# Fitting a nanobody to gamma-glutamylcyclotransferase

A tryptophan sits on a helix of gamma-glutamylcyclotransferase from Gammaproteobacteria, among leucines, a tyrosine and several charged side chains. This patch is the target for our nanobody. All structures and outcomes here come from computation, and none has been measured in an experiment.

Target: MTPNSAPRLALFAYGSLRERKVQRWLFGRAVPATPDSVQGACCRWVDDLDADLFRLTGQRGYPMLWLDANTPTCIDGERLRLSAAGLQRADAYEGDAYRREVVQLRSGHRAWVYVEARRARR

Starting nanobody: QVQLVESGGGLVQAGGSLRLSCAASGRISRYASMGWFRQAPGKEREFVAVVNLLFGTTDYAHSVKGRFTISRDNAKNTVYLQMNSLKPEDTAVYYCAVGLPPDIGGDYDYWGQGTQVTVSS

A model of the two together, with the target as the first chain:
């Protein structure tokens, strides 16, 4: 068992992974999703002018989250139930700008969240 | 701009094999797919095979499944089509294309000039 083969957790999505069009492209179908939020997190908008990203998502950029235990801020999103293959596709989609961390969501559920790759946890 | 150059076409007996190559020059979006299409004289161009450049997943036309294999060399921006168990009905000009697939609102924006494949009975 590799370090990344722990029991499969949900993925907390706060950006374009929530969109049904993106999910159909990535996973072949819409996936089960449940509202939730991350407490102690900040988010900023990153501009991206890639024309194919815009065709895919309708957006000229994407949100970038980082964890900060000192903030009272909550970031709203959805828990997505993905297969192991689906999670690998999400990793490829998010790319090197992100890394995955395990967090406890406000619901009490543990989940993966994509966070800014070059930002240390506070 | 992306330029696509196909190679590997030719004349082959039914039951034989050919391997097509498509070399791409220029920048290709990471969200793009690269694929093969073919057109026989007097017919509409039809889909053959595609590889998603981000995930490496593939899809095929029903008529070629089990006989054709698409693959990719990311380091060389090159896509291959291995064609086995060829039939006379596979005779066509084969085109390479790249773009965001139409099923998600895109379009194949760049096309090669084509390479002729002829399968004799």
């Amino acid at each position: 068992m590799t370090p990344n083969s722990a029991p499969r957790l949900a993925l907390f999505a706060y950006g374009s992974l929530r969109e049904r069009k993106v999910q159909r492209w990535l996973f072949g179908r819409a996936v089960p999703a449940t509202p939730d939020s991350v407490q102690g997190a900040c988010c900023r908008w990153v501009d991206d002018l890639d024309a194919d990203l815009f065709r895919l998502t309708g957006q000229r950029g994407y949100p970038m989250l980082w964890l900060d235990a000192n903030t009272p801020t909550c970031i709203d999103g959805e828990r997505l139930r993905l297969s192991a293959a689906g999670l690998q596709r999400a990793d490829a989609y998010e790319g090197d700008a992100y890394r995955r961390e395990v967090v406890q969501l406000r619901s009490g559920h543990r989940a993966w969240v994509y966070v800014e790759a070059r930002r240390a946890r506070r | 701009q992306v330029q696509l150059v196909e190679s590997g076409g030719g004349l082959v007996q039914a039951g034989g094999s050919l391997r097509l190559s498509c070399a791409a020059s220029g920048r290709i979006s990471r969200y793009a797919s690269m694929g093969w299409f073919r057109q026989a004289p007097g017919k509409e161009r039809e889909f053959v095979a595609v590889v998603n450049l981000l995930f490496g997943t593939t899809d095929y036309a029903h008529s070629v499944k089990g006989r054709f294999t698409i693959s990719r060399d990311n380091a060389k921006n090159t896509v291959y089509l291995q064609m086995n168990s060829l039939k006379p009905e596979d005779t066509a000009v084969y085109y390479c294309a790249v773009g965001l697939p139409p099923d998600i609102g895109g379009d194949y924006d760049y096309w090669g000039q084509g390479t002729q494949v002829t399968v004799s009975s």

At the start, the binder's Tyr31 (CDR1), Leu54 and Phe55 (CDR2), and Ile104 (CDR3) all lean on target Trp25. Mutations are always in the binder, and each mutant is built on and compared with the working design, the best so far.

## Around the target's Trp25 and Tyr93

What happens with Tyr31Gly and Ile104Asp together?

Result: The pair is expected to reduce affinity sharply. Binder Tyr31 lies against target Trp25, Asp50, Leu53 and Tyr93, and Ile104 also meets the tryptophan. The mutant cannot be placed reliably, plausibly because it gives up so much nonpolar surface.

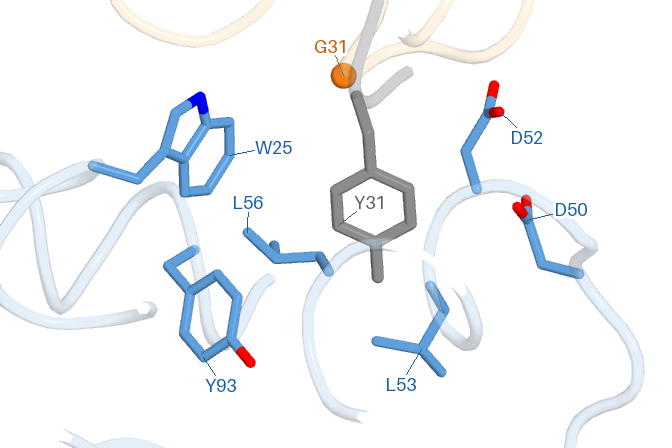
Tyr31Gly laid onto the earlier pose, with the old side chain gray, the new residue orange, and target residues including Trp25 and Tyr93 blue. Throughout, dashed lines are the polar contacts of just the one model drawn; the text follows the consensus of the predictions, so the two can differ.

What does Phe55Tyr do?

Result: It is expected to reduce affinity. Binder Phe55 nestles among target Trp25, Leu26, Arg89 and Ala92. An added hydroxyl may be hard to accommodate there, though the mutant's pose is too uncertain to tell.

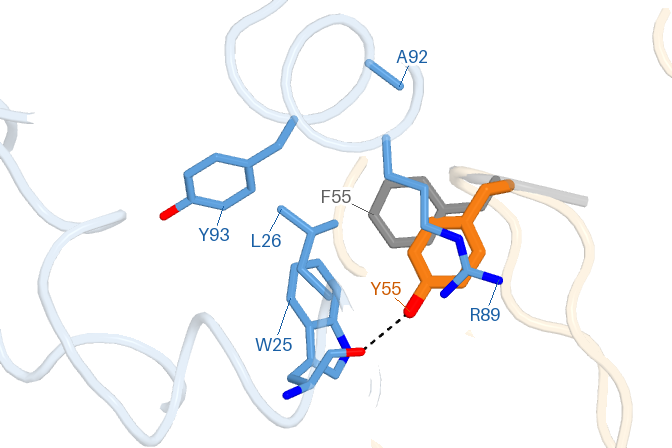
Phe55Tyr beside target Trp25, Leu26, Arg89 and Ala92.

How does Arg30Ser fare?

Result: Reduced affinity is expected. Binder Arg30 hydrogen-bonds to the backbone of target Ala92 and Tyr93. Serine is probably too short to reach, and no dependable pose emerges.

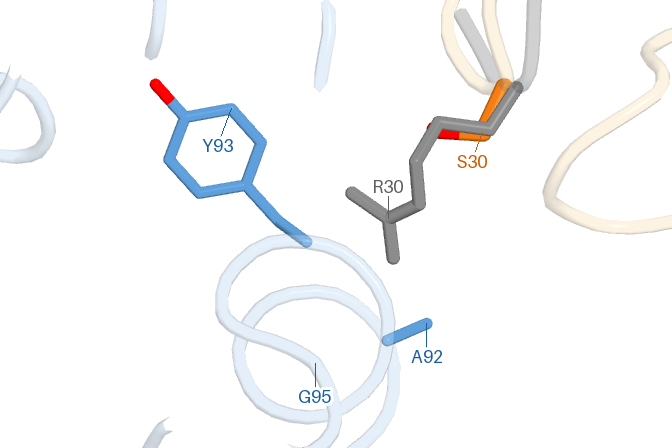
Arg30Ser near target Ala92 and Tyr93.

What about Arg30Val with Leu100Ile?

Result: This mutant is expected to reduce affinity. Valine has no side-chain donor to replace arginine's hydrogen bonds, while isoleucine reshapes a CDR3 residue resting on target Asp52 and Arg55. The pose is uncertain, and either mutation could be responsible.

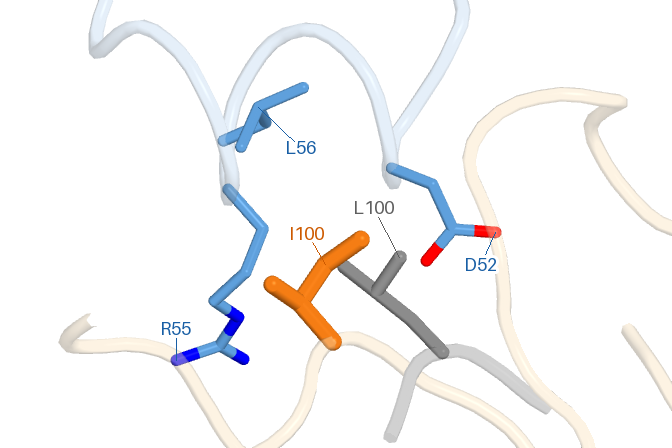
Leu100Ile beside target Asp52, Arg55 and Leu56.

What comes of combining Arg30Ile, Leu54Ile, Phe55Gln and Thr57Arg?

Result: Together they are expected to reduce affinity. They remove the binder's Arg30, alter two nonpolar contacts with target Trp25 and put a positive charge near target Arg89. Any of these might matter, and there is no trustworthy pose to consult.

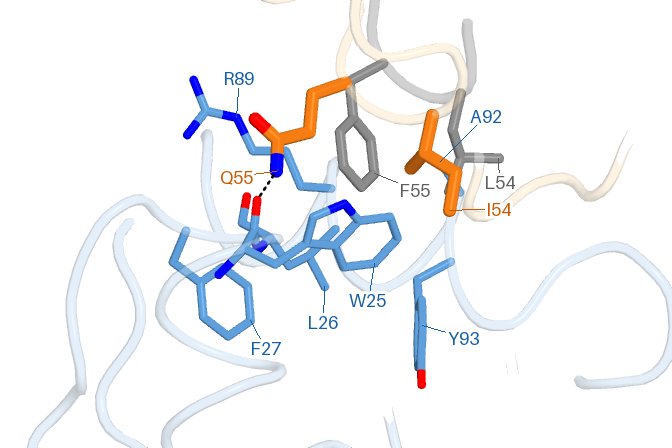
Phe55Gln and Leu54Ile near target Trp25, Leu26 and Arg89.

## CDR3 and the charged rim

How do Leu100Ile and Gly105Glu perform as a pair?

Result: The expectation is reduced affinity. Binder Leu100 rests on target Asp52 and Arg55, while Gly105 only grazes target Lys21. Glutamate could in principle pair with that lysine, but the mutant finds no convincing placement, leaving the cause open.

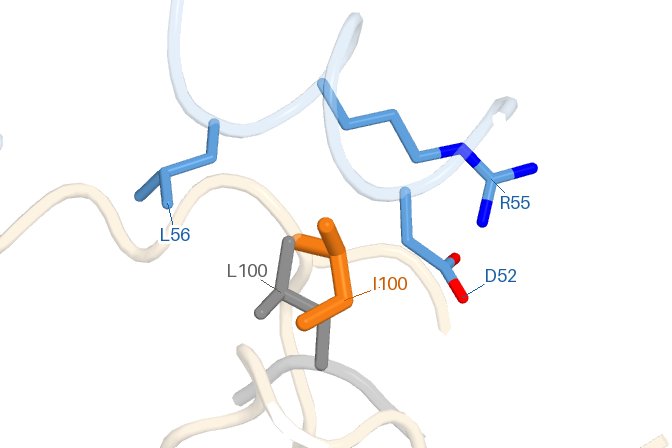
Leu100Ile with target Asp52, Arg55 and Leu56.

Does Asp107Asn make a difference?

Result: Affinity is expected to stay about the same. Both side chains merely brush target Arg55, so the charge seems to matter little in this pose. The mutation is not kept.

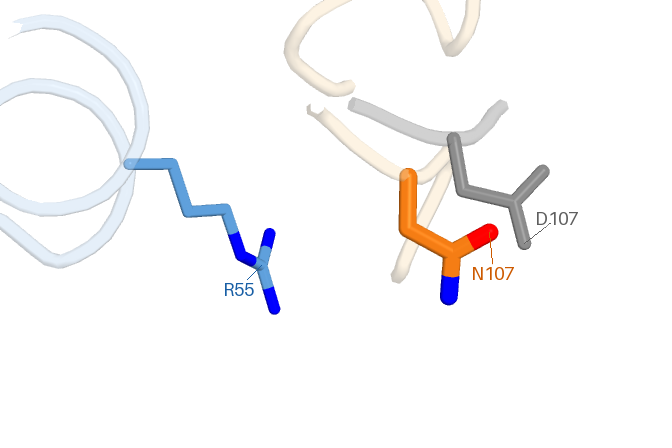
Asp107Asn near target Arg55.

## The CDR1 and CDR2 face

What follows from Tyr31Arg plus Asn52Ile?

Result: The two are expected to reduce affinity. A flexible, charged side chain replaces the ring lying against target Trp25, Leu53 and Tyr93, whereas binder Asn52 only skims the tryptophan. The lost ring is a plausible cause, but it is not isolated and the pose is unresolved.

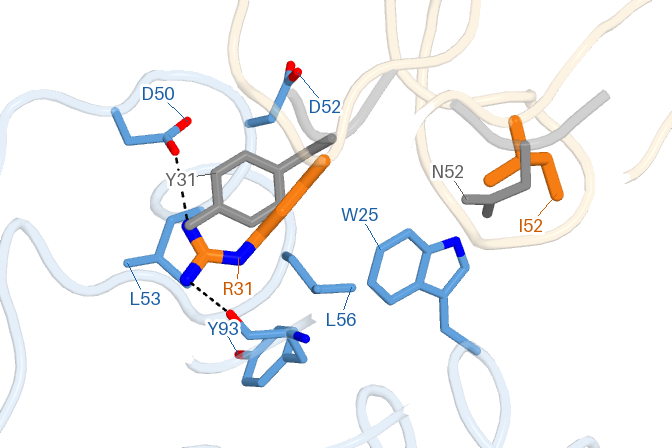
Tyr31Arg and Asn52Ile near target Trp25, Leu53 and Tyr93.

Where does Phe55Leu lead?

Result: It is expected to enhance affinity, and this mutant becomes the working design. Leucine keeps the contacts with target Leu26 and Arg89 but gives up those with Trp25 and Ala92. A smaller nonpolar side chain may fit more comfortably, though the contacts alone do not explain the gain.

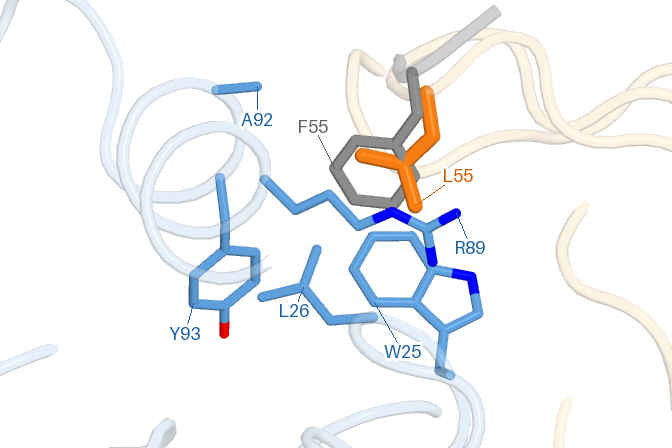
Phe55Leu among target Trp25, Leu26, Arg89 and Ala92.

How does Arg30Ser behave on this background?

Result: Again it is expected to reduce affinity. The hydrogen bonds to the backbone of target Ala92 and Tyr93 vanish, and serine finds no lasting partner, supporting the idea that reach matters here.

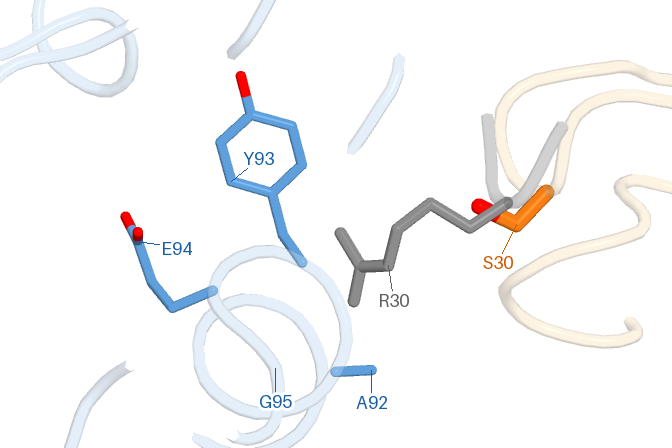
Arg30Ser beside target Ala92, Tyr93 and Glu94.

What is the effect of Ser29Ala with Gly99Tyr?

Result: Reduced affinity is predicted. Alanine loses serine's hydrogen bond to target Asp50 and most of its contact with Asp52, while the new tyrosine engages nothing consistently. Binder Tyr31 also leaves target Asp50 and Leu53. New contacts with target Asp52, including a salt bridge from binder Arg27, apparently do not compensate.

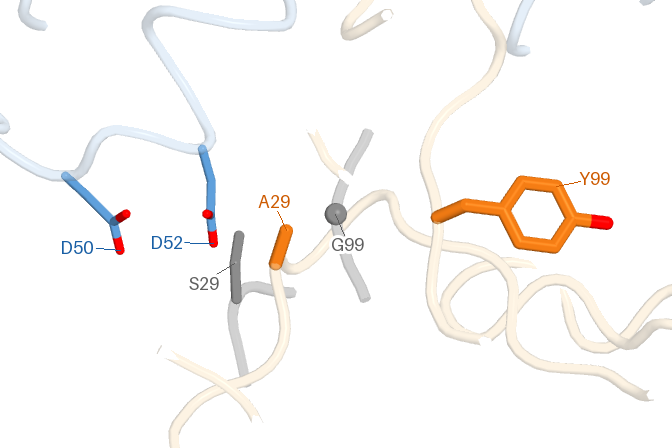
Ser29Ala and Gly99Tyr near target Asp50 and Asp52.

And Ala32Tyr with Thr57Asp?

Result: This pair is expected to enhance affinity, and both join the working design. Two glancing contacts become substantial: Tyr32 lies against target Asp52, and Asp57 forms a salt bridge with target Arg89. Binder Tyr31 and Ile104 also reach target Leu56, although contacts with target Asp50 are lost. Added surface and complementary charge may both contribute.

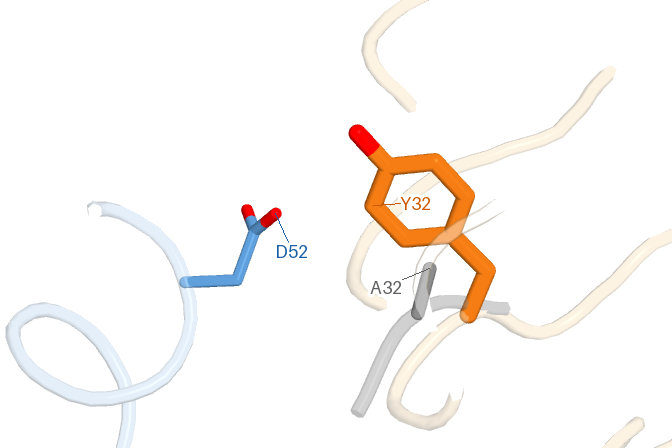
Ala32Tyr beside target Asp52.

## The nonpolar patch from Trp25 to Leu56 of the target

What do Tyr31Lys and Asp109Ser do together?

Result: They are expected to reduce affinity greatly. Lysine keeps target Trp25 and Tyr93 but loses Asp52, Leu53 and Leu56. Serine swaps a likely repulsion from target Asp52 for a hydrogen bond, yet sacrifices the salt bridge with target Arg55. The losses seem to dominate.

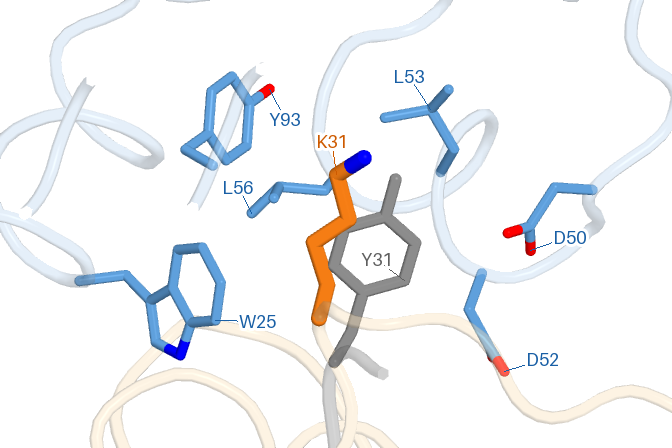
Tyr31Lys among target Trp25, Leu53, Leu56 and Tyr93.

How does Leu54Ile fare alone?

Result: The swap is expected to reduce affinity. Leucine sits snugly against target Trp25 and Ala92, whereas isoleucine hardly reaches them. The two are isomers, so the position of the branch probably decides the fit.

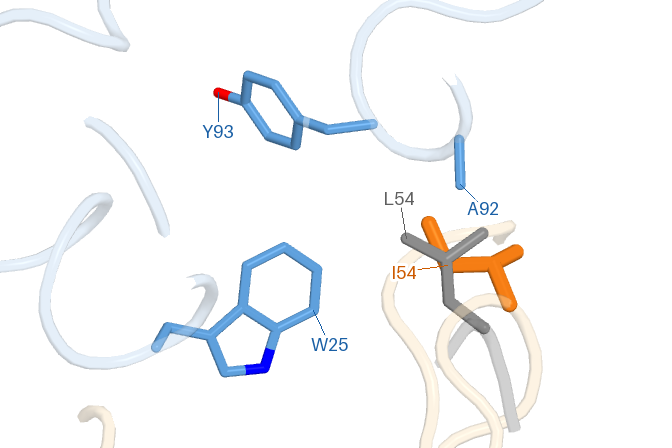
Leu54Ile near target Trp25, Ala92 and Tyr93.

What if Leu55Lys accompanies Ile104Val?

Result: A large reduction in affinity is expected. Lysine retains target Leu26 and Arg89 and adds a hydrogen bond to the Trp25 backbone. Valine retains target Trp25 and Leu56, but the backbone hydrogen bond to Lys21 disappears. That loss, or a positive charge beside target Arg89, may hurt, though the contacts hardly explain so large a drop.

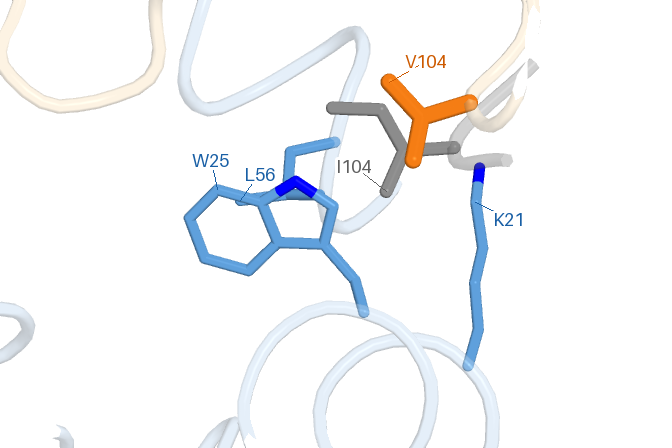
Ile104Val beside target Lys21, Trp25 and Leu56.

How do Arg30Ser, Tyr31Lys, Tyr32Ala and Gly106Ile add up?

Result: The set is expected to reduce affinity steeply. CDR1 loses its hydrogen bonds to target Ala92 and Tyr93, its hold on Leu53 and Leu56, and much of its contact with Asp52. Binder Ile106 offers no stable contact in return, so the damage is probably cumulative.

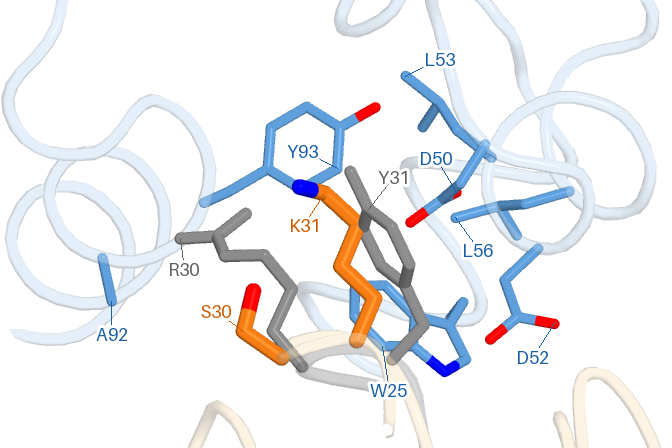
Tyr31Lys and Arg30Ser near target Trp25, Ala92 and Tyr93.

What does Tyr31Lys do by itself?

Result: Even alone, it is expected to reduce affinity greatly. Lysine reaches target Trp25, Leu56 and Tyr93 but not Asp52 or Leu53, and binder Ile104 slips off target Leu56. In this pose, a slender charged chain seems a poor substitute for a broad ring.

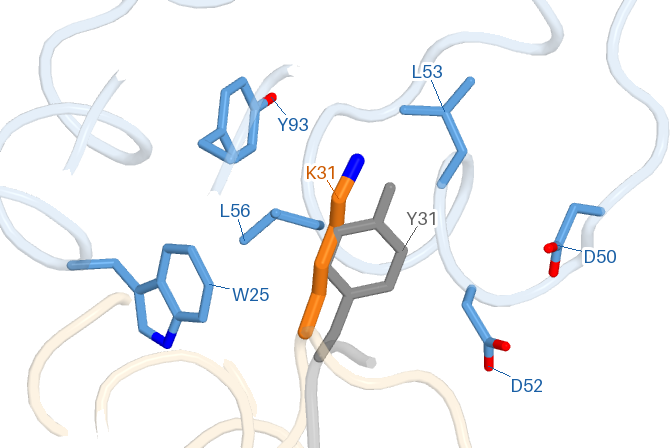
Tyr31Lys with target Trp25, Asp52, Leu53 and Tyr93.

What happens when Tyr31Lys, Asn52Lys, Pro101Phe and Ile104Arg are combined?

Result: The combination is expected to enhance affinity, and all four enter the working design. The pose shifts. Where proline had no stable contact, Phe101 meets target Lys21, Val22, Trp25, Leu56 and Tyr93, and its backbone hydrogen-bonds to Lys21. Binder Lys52 lies along target Trp25 and hydrogen-bonds to its backbone, despite the nearby positive charge of target Arg89.

Meanwhile, binder Lys31 keeps only target Tyr93, and Arg104 gives up isoleucine's contacts. The new phenylalanine may take over the tyrosine's role, which would explain why lysine is now tolerated, but no mutation can be credited alone.

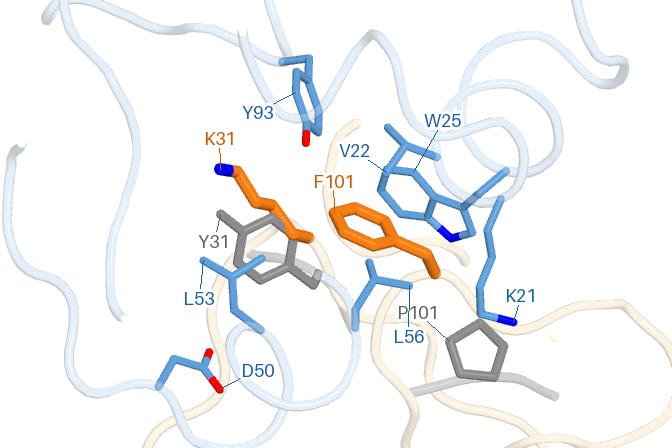
Tyr31Lys and Pro101Phe among target Lys21, Val22, Trp25, Leu56 and Tyr93.

## The whole interface

This last mutant is the best overall, carrying Tyr31Lys, Ala32Tyr, Asn52Lys, Phe55Leu, Thr57Asp, Pro101Phe and Ile104Arg. Its interface is modelled with confidence, and its affinity is expected to be greatly enhanced over the start.

Final nanobody: QVQLVESGGGLVQAGGSLRLSCAASGRISRKYSMGWFRQAPGKEREFVAVVKLLLGDTDYAHSVKGRFTISRDNAKNTVYLQMNSLKPEDTAVYYCAVGLFPDRGGDYDYWGQGTQVTVSS

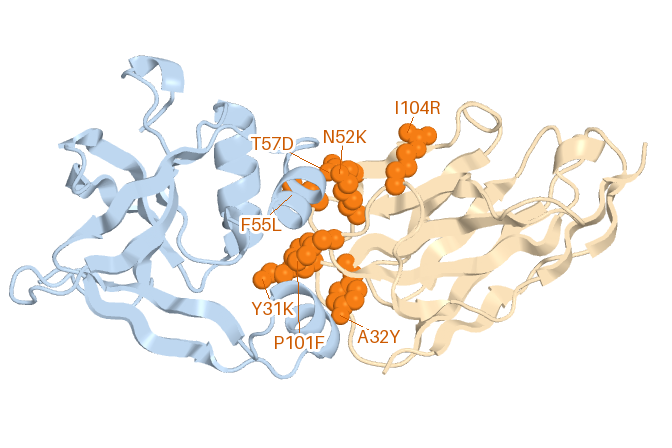
The final complex, with the target pale blue, the binder pale orange and side chains that differ from the start as orange spheres.

The predictions favor an aromatic ring against target Trp25, Leu56 and Tyr93, supplied first by binder Tyr31 and finally by Phe101. Beside it, they favor leucine at binder positions 54 and 55. In the final pose, binder Ser33 and Lys52 add hydrogen bonds to target Trp25.

Around this core, the favored design meets the target's positive charges with aspartates: binder Asp57 pairs with target Arg89, Asp109 with Arg55, Asp103 with Lys21 and Arg24, and Asp107 with Lys21. Tyrosines serve the acidic stretch, with binder Tyr32 hydrogen-bonding to target Asp50 and Asp52, and Tyr110 to the latter.

The predictions disfavor isoleucine at binder position 54, tyrosine at 55, and removing the central ring without supplying another. Shortening binder Arg30 is also costly in the earlier pose, although it is not among the final design's main contacts. Each preference depends on its surroundings, so check it again whenever the pose moves.